# Side-chain changes in a nanobody against an Arthrobacter cupin

The target was a cupin domain-containing protein from Arthrobacter, possibly just one domain of it. The site lay mainly across beta strands, where small hydrophobic side chains sat among arginines and acidic residues, and extended into nearby loops.

Target sequence: MNRAVAVRFNPRAGQTMTFLSAPSESVQRFRLELAPDFHGPPLHRHPAATELFAVVAGSLAVRVERQWRTLTAGEDVEIPPGTIHTYANRSGAAVVVDVSIEPGREMRGFFEALHDLADEEALTPTGGLRLRQAAHLFLRYPGAMTVVGPPQFLQPVLWRLLAGRRA

Starting nanobody (VHH): EVQLVESGGGLVQPGGSLRLSCAASGSTSGVYRKAWYRQAPGKGRELVAGIYKSGRTIYADSVKGRFTISRDNAKNTLYLQMNSLRPEDTAVYYCAFEAANTETLEVYDYWGQGTLVTVSS

This is the structural model for those sequences.
């Protein structure tokens, strides 16, 4: 019995993402297959969402606040709202991880748009968002995530300026 | 192969309680999460509750505080205690054992046939 499934690729980053939930669900589940040298996203937080990483196979490095942990098959970690985190594959082998995000609808939209850009071959050579692209996505999906670095209260203004450059 | 059989569904009045059971037979090697899903008529299947190998649980917002997922590893059985039932909980409830082959990275799920829960005033 199959769930409704969409598979998206970001080959420059070494990431395969399978969307395991219907778009209307509050809890959004994603299955990530990450290449041996997958570097991961910048440090970020989800303002209102709880995120759960559950390692299905292989070994995943996860940073929560200031500490890195290694999770192996059958292990998991919950990331509360607002908690600074990131993750990477530092194992030298592929890893499969299930990620649950609740509420997840904005983050799902973010991932869909990211993979649309990947399909168009519009990302950086390493599979990341270019700065203007990031600005557009952060404005479109303000509840998805915020990066660590610029003060949070200034980020909407920053993204608006960057998104409007060269218009 | 894993075979899953749900039981415990039925007709109940609003405010009532039911306990669903899911008996598993066969090898559960590679199972990383056990879960209850539900599907109301005309709607998609949605996660209700999950329990990971570690024992960590996850619940849909609509059932938090009313439903409790639990397991008995010795009996290879998964449970869902449903309290304070409401008409919107009416659905077919499915047990799922979510698994992977750690060598090939193939991911696959085992599903039961479902048990009907009807909450009617």
């Amino acid at each position: 019995m199959n769930r409704a499934v969409a598979v998206r690729f970001n080959p420059r980053a070494g990431q395969t993402m399978t969307f395991l939930s219907a778009p209307s669900e509050s809890v959004q589940r994603f299955r990530l297959e990450l290449a041996p040298d997958f570097h991961g996203p910048p440090l970020h937080r989800h303002p209102a969402a709880t995120e759960l990483f559950a390692v299905v196979a292989g070994s995943l490095a996860v940073r929560v606040e200031r500490q890195w942990r290694t999770l192996t098959a059958g292990e998991d970690v919950e990331i509360p709202p607002g908690t600074i985190h990131t993750y990477a594959n530092r194992s030298g082998a592929a890893v499969v991880v299930d990620v649950s995000i609740e509420p997840g609808r904005e983050m799902r939209g973010f991932f869909e748009a990211l993979h649309d850009l990947a399909d168009e071959e519009a990302l950086t050579p390493t599979g990341g968002l270019r700065l203007r692209q990031a600005a557009h996505l952060f404005l479109r999906y303000p509840g998805a995530m915020t990066v660590v670095g610029p003060p949070q209260f200034l980020q909407p203004v920053l993204w608006r300026l960057l998104a409007g450059r060269r218009a | 192969e894993v075979q899953l059989v749900e039981s415990g569904g039925g007709l109940v009045q609003p405010g009532g309680s039911l306990r669903l059971s899911c008996a598993a037979s066969g090898s559960t090697s590679g199972v990383y999460r056990k879960a209850w899903y539900r599907q109301a008529p005309g709607k998609g299947r949605e996660l209700v509750a999950g329990i990971y190998k570690s024992g960590r649980t996850i619940y849909a917002d609509s059932v938090k505080g009313r439903f409790t997922i639990s397991r008995d590893n010795a009996k290879n059985t998964l449970y869902l205690q449903m309290n304070s039932l409401r008409p919107e909980d009416t659905a077919v409830y499915y047990c799922a054992f979510e698994a992977a082959n750690t060598e090939t990275l193939e991911v696959y799920d085992y599903w039961g046939q479902g048990t009907l829960v009807t909450v009617s005033s």

All structures and binding effects here were model predictions and should not be taken as experimental results. Numbering runs sequentially along each chain, with no antibody scheme. Every change was made to the binder, and each design was compared with the parent sequence, meaning the best one up to that point.

## 1. Ser54Asn and Arg56Lys

Against the target, the Ser54Asn/Arg56Lys form was predicted to perform far worse than the parent sequence. In CDR2, Ser54 had hydrogen-bonded to target Asp76, while Arg56 had salt-bridged to it and packed against target Leu52 and Glu78. Lysine keeps the charge but lacks arginine's broad guanidinium group, which may have mattered. No reliable placement emerged, and neither change could be blamed individually.

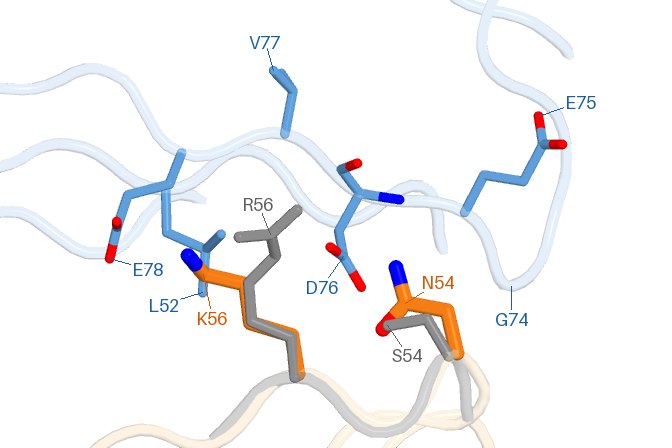
Ser54Asn and Arg56Lys laid onto the parent's pose near target Leu52, Asp76 and Glu78, with old side chains gray, new ones orange and target residues blue. Only one of the repeated predictions is pictured each time, with dashes for its possible hydrogen bonds; some don't hold up in repeat predictions, and the text doesn't count them.

## 2. Ser54Gly

Ser54Gly probably left the binder holding the target much less tightly, going by the model. Glycine removed the hydroxyl that had bonded to target Asp76 and allowed more backbone freedom. Either effect could explain why the complex became uncertain.

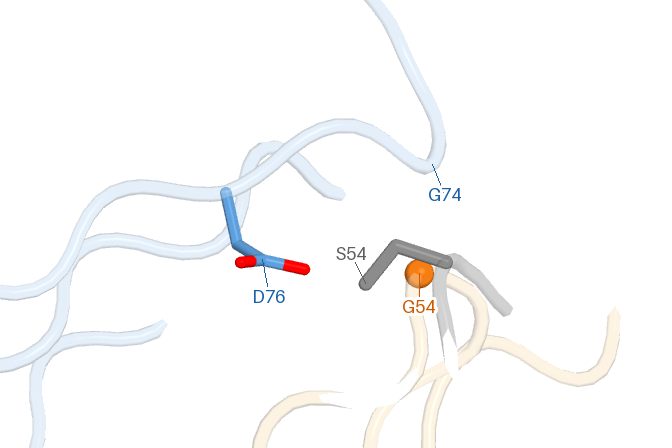
Ser54Gly beside target Gly74 and Asp76.

## 3. Ser54Tyr

The next change was Ser54Tyr, and the computed outcome was a steep decline in binding. Tyrosine has a hydroxyl too, but beyond a rigid ring, so it presumably could not reproduce serine's short link to target Asp76. The model found no convincing arrangement.

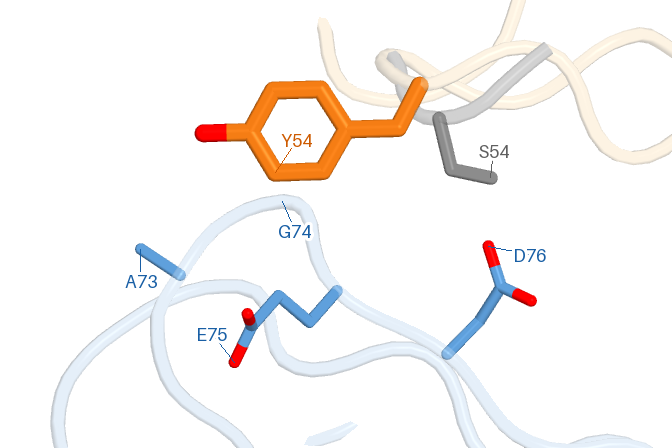
Ser54Tyr near target Ala73, Gly74, Glu75 and Asp76.

## 4. Ser54Asn and Thr104Lys

The Ser54Asn/Thr104Lys variant was modelled as a much weaker binder than the parent sequence. Thr104, in CDR3, had made no consistent target contact, which pointed suspicion at the altered partner of target Asp76. Still, the added charge could have contributed, and the binding geometry was unresolved.

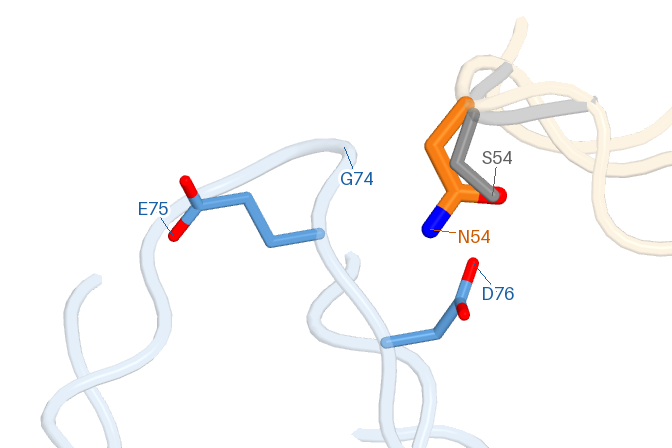
Ser54Asn laid onto the parent's pose near target Gly74, Glu75 and Asp76.

## 5. Val107Glu

Val107Glu was predicted to be strongly affinity-lowering. Val107, in CDR3, had packed against target Arg31. An acid beside an arginine looks attractive on paper, but no dependable complex formed. Valine's compact nonpolar shape may have suited this spot better than a complementary charge.

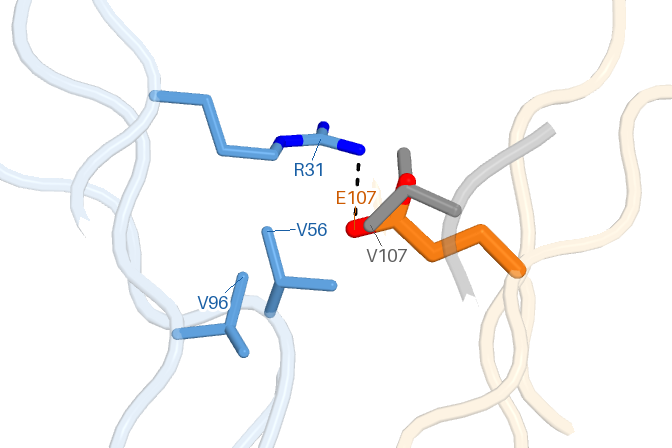
Val107Glu with target Arg31, Val56 and Val96.

## 6. Ser54Asp and Val107Trp

The Ser54Asp/Val107Trp mutant was expected to bind far less avidly than the parent sequence. Aspartate put a negative charge where serine had bonded to target Asp76, and tryptophan added bulk where valine had met target Arg31. Repulsion and crowding were both plausible, but the uncertain structure could not separate them.

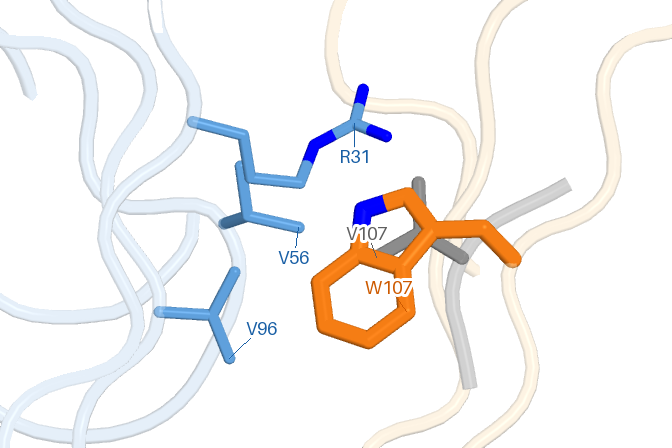
Val107Trp laid onto the parent's pose near target Arg31, Val56 and Val96.

## 7. Arg33Asp and Lys53His

The Arg33Asp/Lys53His form performed far worse than the parent sequence in the prediction. Arg33, in CDR1, had packed against target Arg29 despite their like charges, and Lys53, in CDR2, had rested on target Gly74. Aspartate removed the repulsion, but both replacements were shorter and may have sacrificed packing. The binder could not be placed with confidence.

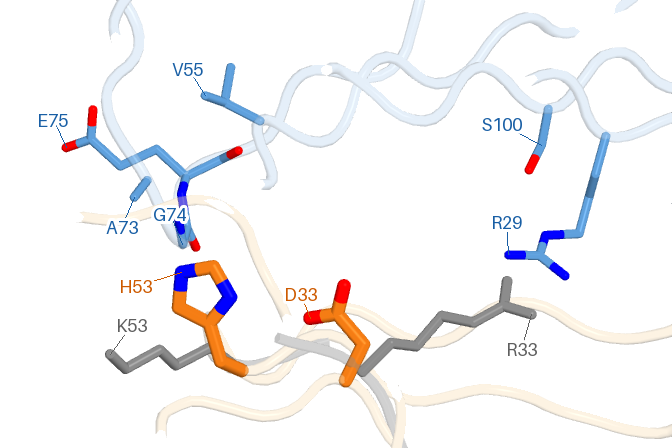
Arg33Asp and Lys53His laid onto the parent's pose near target Arg29, Gly74 and Glu75.

## 8. Tyr52Trp

According to the model, Tyr52Trp probably loosened binding a great deal. The binder's CDR2 tyrosine had lain against target Leu52 and Ala54. Tryptophan kept the aromatic character, yet no clear docking mode remained, suggesting that the larger ring system fitted this patch poorly.

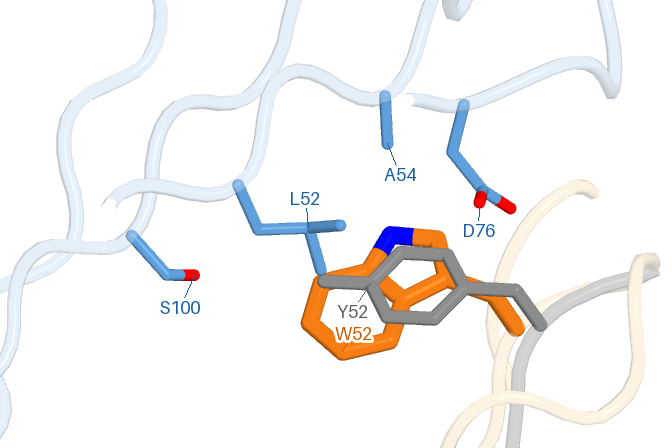
Tyr52Trp with target Leu52, Ala54, Asp76 and Ser100.

## 9. Tyr32Pro

With the change Tyr32Pro, predicted binding fell sharply. Tyr32, in CDR1, had hydrogen-bonded to target Arg31 and Asp98 and packed against target Val56 and Asp98. Proline offers neither an aromatic ring nor a hydroxyl and constrains the backbone, any of which could explain the poorly defined complex.

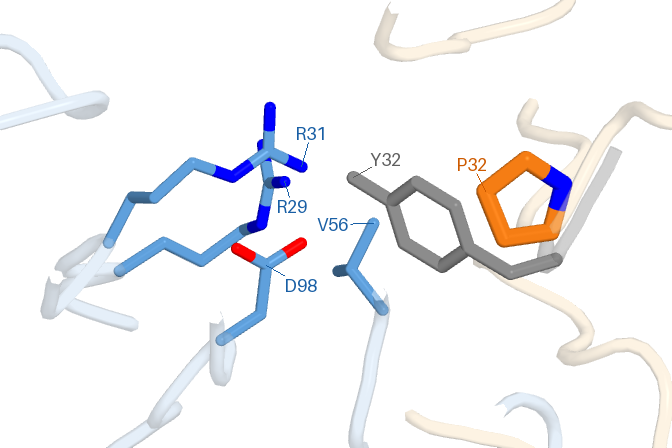
Tyr32Pro with target Arg29, Arg31, Val56 and Asp98.

## 10. Ser54Phe

The Ser54Phe variant was computed to be a far weaker binder than the parent sequence. Its ring could not hydrogen-bond to target Asp76 as serine had, and no trustworthy placement was found. As with tyrosine, an aromatic group seemed ill-suited to this acidic edge.

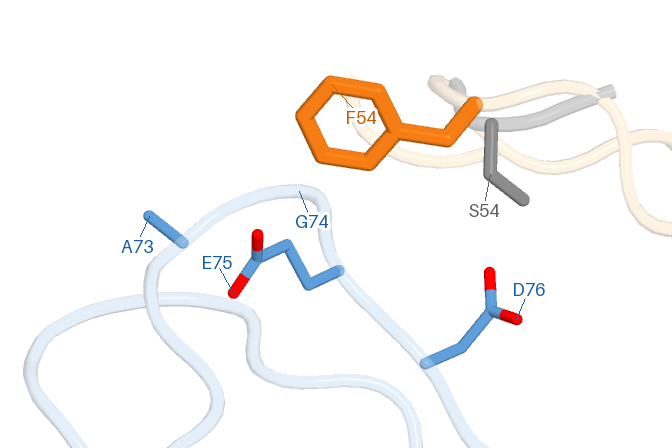
Ser54Phe laid onto the parent's pose near target Ala73, Gly74, Glu75 and Asp76.

## 11. Ser54His and Tyr59Asp

The model marked Ser54His/Tyr59Asp as heavily affinity-lowering. Histidine replaced the serine bonded to target Asp76, while Tyr59, in CDR2, had only grazed target Glu102. An aspartate there might have been repelled, but with two changes and no settled structure the cause stayed open.

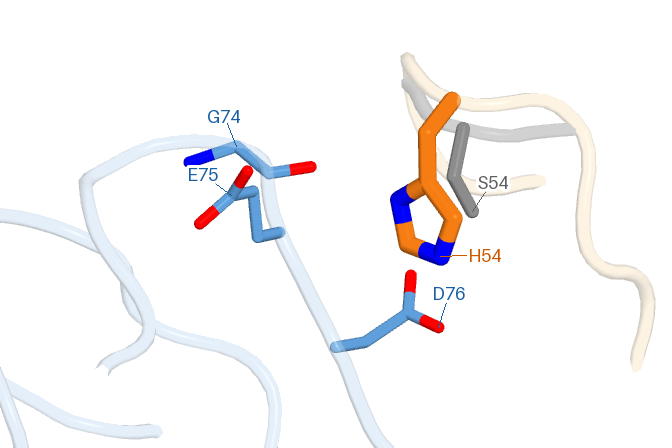
Ser54His laid onto the parent's pose near target Gly74, Glu75 and Asp76.

## 12. Tyr32Trp and Ser54Asn

The Tyr32Trp/Ser54Asn mutant was predicted to bind much less avidly than the parent sequence. Tryptophan lacked the hydroxyl of the tyrosine that had bonded to target Arg31 and Asp98, and asparagine again altered the partner of target Asp76. Either could have left the binder without a well-defined position.

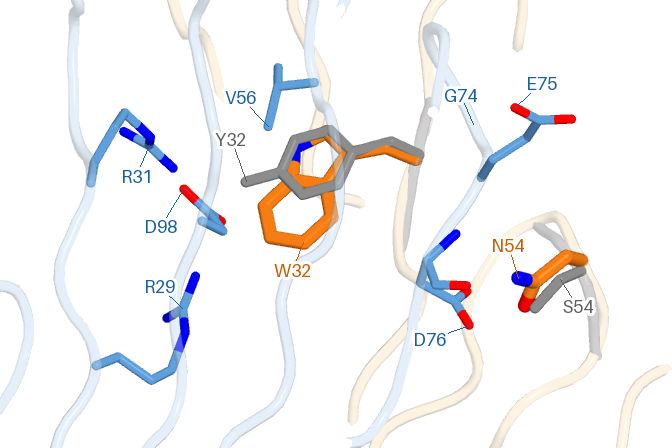
Tyr32Trp and Ser54Asn laid onto the parent's pose near target Arg31, Val56, Asp76 and Asp98.

## 13. Asp109Glu

Against the target, the Asp109Glu form was predicted to perform far better than the parent sequence. This CDR3 position kept its salt bridge to target Arg3, now with one more methylene of reach.

Contacts also shifted in the binder's framework. Glu46 packed against target Glu25, Leu47 made a backbone hydrogen bond to that residue, and Asp61 made one to target Ser26. Meanwhile, binder Glu98 lost its bridge to target Arg3, and binder Trp111 lost its hydrogen bond to the backbone of target Met1. The longer acid may have let the nanobody settle against the target's Glu25 loop while still holding Arg3. This design became the parent sequence.

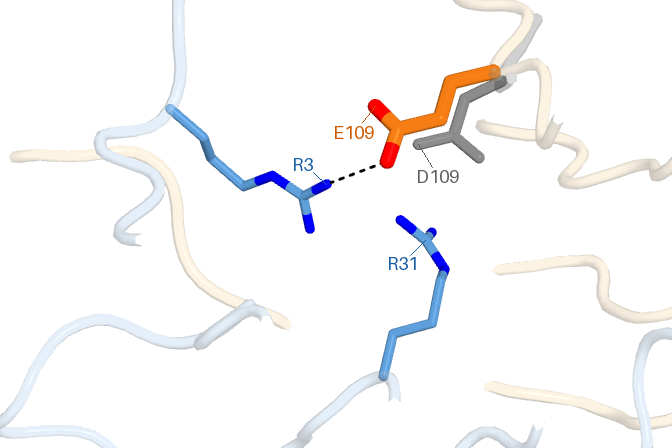
Asp109Glu with target Arg3 and Arg31.

## 14. Lys53Arg and Glu98Pro

Lys53Arg with Glu98Pro probably made binding much looser than in the new parent sequence, as modelled. Arg53 packed against target Gly74, which lysine had now only brushed. In CDR3, however, proline made no lasting contact where Glu98 had salt-bridged to target Arg29. Binder Tyr37, Arg45 and Glu46 also lost their packing against target Arg3, Met1 and Glu25, respectively.

Removing the acid ended its like-charge approach to target Asp98, but the lost bridge and a stiffer loop plausibly outweighed that. Neither change was tested alone.

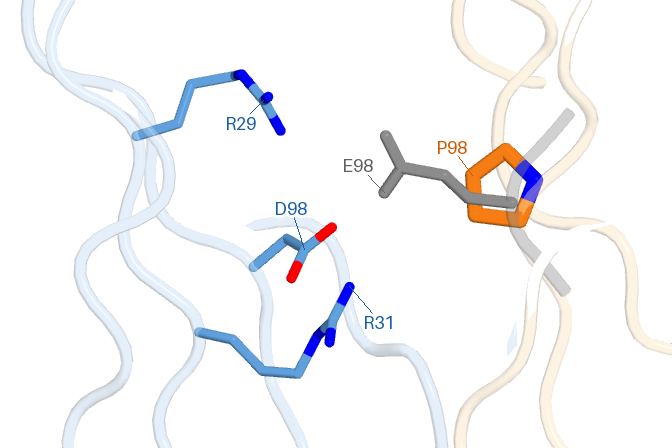
Glu98Pro with target Arg29, Arg31 and Asp98.

## 15. Thr102Val

Changing the binder by Thr102Val brought a large decline in predicted binding. This CDR3 threonine had packed against target Ala57. Valine is almost the same shape, so that contact did not explain why the placement became unreliable. The hydroxyl may have helped organize the loop.

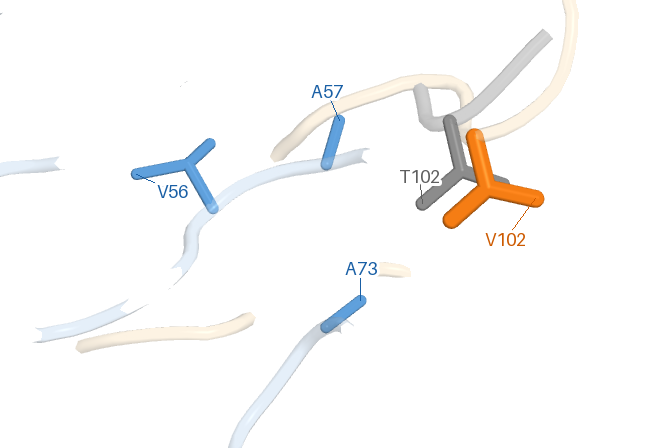
Thr102Val with target Val56, Ala57 and Ala73.

## 16. Thr102Ile and Val107Leu

The Thr102Ile/Val107Leu variant was expected to be a much weaker binder than the parent sequence. Both changes enlarged side chains that had packed against the target, at its Ala57 and Arg31 respectively, and no credible complex resulted. Losing the threonine hydroxyl might have been enough, so leucine's own effect remained unknown.

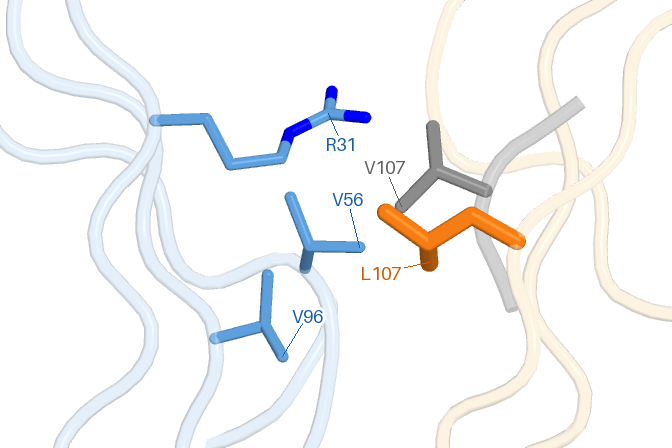
Val107Leu with target Arg31, Val56 and Val96.

## 17. Arg33Phe and Ser54Lys

Arg33Phe/Ser54Lys was predicted to be affinity-enhancing, and both changes were kept. Phe33 preserved the packing against target Arg29 without the like charge, and aromatic rings generally pair well with arginine. Lys54 gave up the hydrogen bond to target Asp76 and only skimmed target Gly74, Glu75 and Asp76, although its charge may have suited those acids.

Elsewhere, binder Ile58 gained packing against target Arg29, and binder Glu98 regained its bridge to target Arg3. Binder Arg45 lost contact with target Met1, and binder Tyr52 lost a hydrogen bond to target Ser100. Neither change could take sole credit, but serine's hydrogen bond was evidently dispensable in this background.

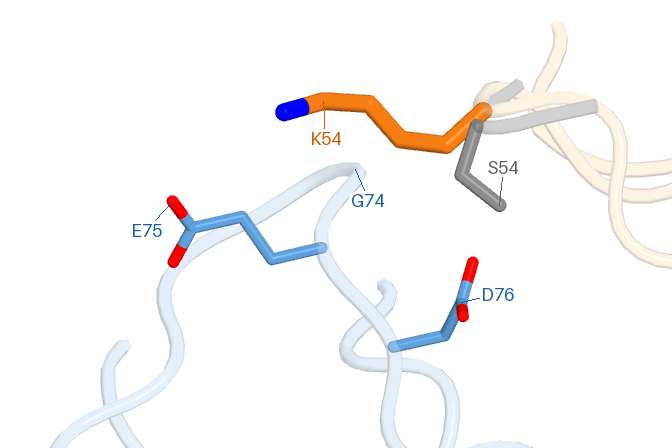
Ser54Lys near target Gly74, Glu75 and Asp76.

## What the target wanted from a binder

The best design combined Arg33Phe, Ser54Lys and Asp109Glu. It had a confidently modelled interface and was predicted to bind far better than the starting nanobody.

Final sequence: EVQLVESGGGLVQPGGSLRLSCAASGSTSGVYFKAWYRQAPGKGRELVAGIYKKGRTIYADSVKGRFTISRDNAKNTLYLQMNSLRPEDTAVYYCAFEAANTETLEVYEYWGQGTLVTVSS

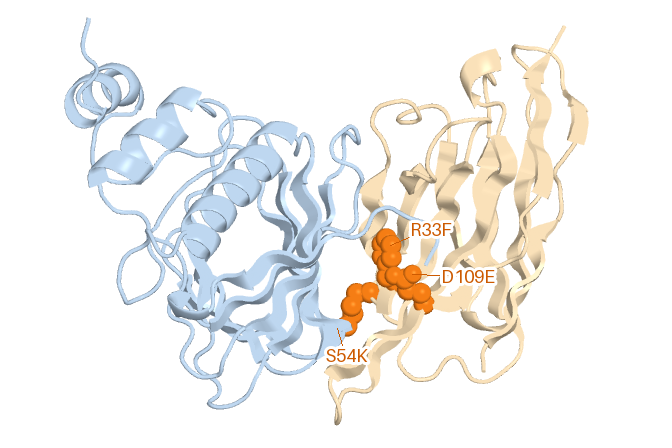
The whole final complex, with the target pale blue, the binder pale orange and side chains that differ from the start as orange spheres.

The predictions favored acids where they could reach the target's arginines: binder Glu109 at Arg3, and binder Glu98 at Arg3, Arg29 and Arg31. Opposite the target's acids, binder Arg56 bridged to Asp76 and Glu78, and binder Lys64 to Glu102. The framework added backbone hydrogen bonds to target Glu25 and Ser26.

For packing, they favored binder Tyr32 over target Val56 and Asp98, Tyr52 over target Leu52 and Ala54, Thr102 against target Ala57, and Val107 against target Arg31. Phenylalanine at binder position 33 and lysine at 54 were supported only as a pair, alongside Glu109.

The predictions argued against proline at binder position 32, tryptophan at 52, valine at 102, glutamate at 107 and, at least in the starting sequence, glycine, tyrosine or phenylalanine at 54. Overall, they favored preserving close-fitting side chains and adjusting the reach and placement of charges over adding hydrophobic bulk.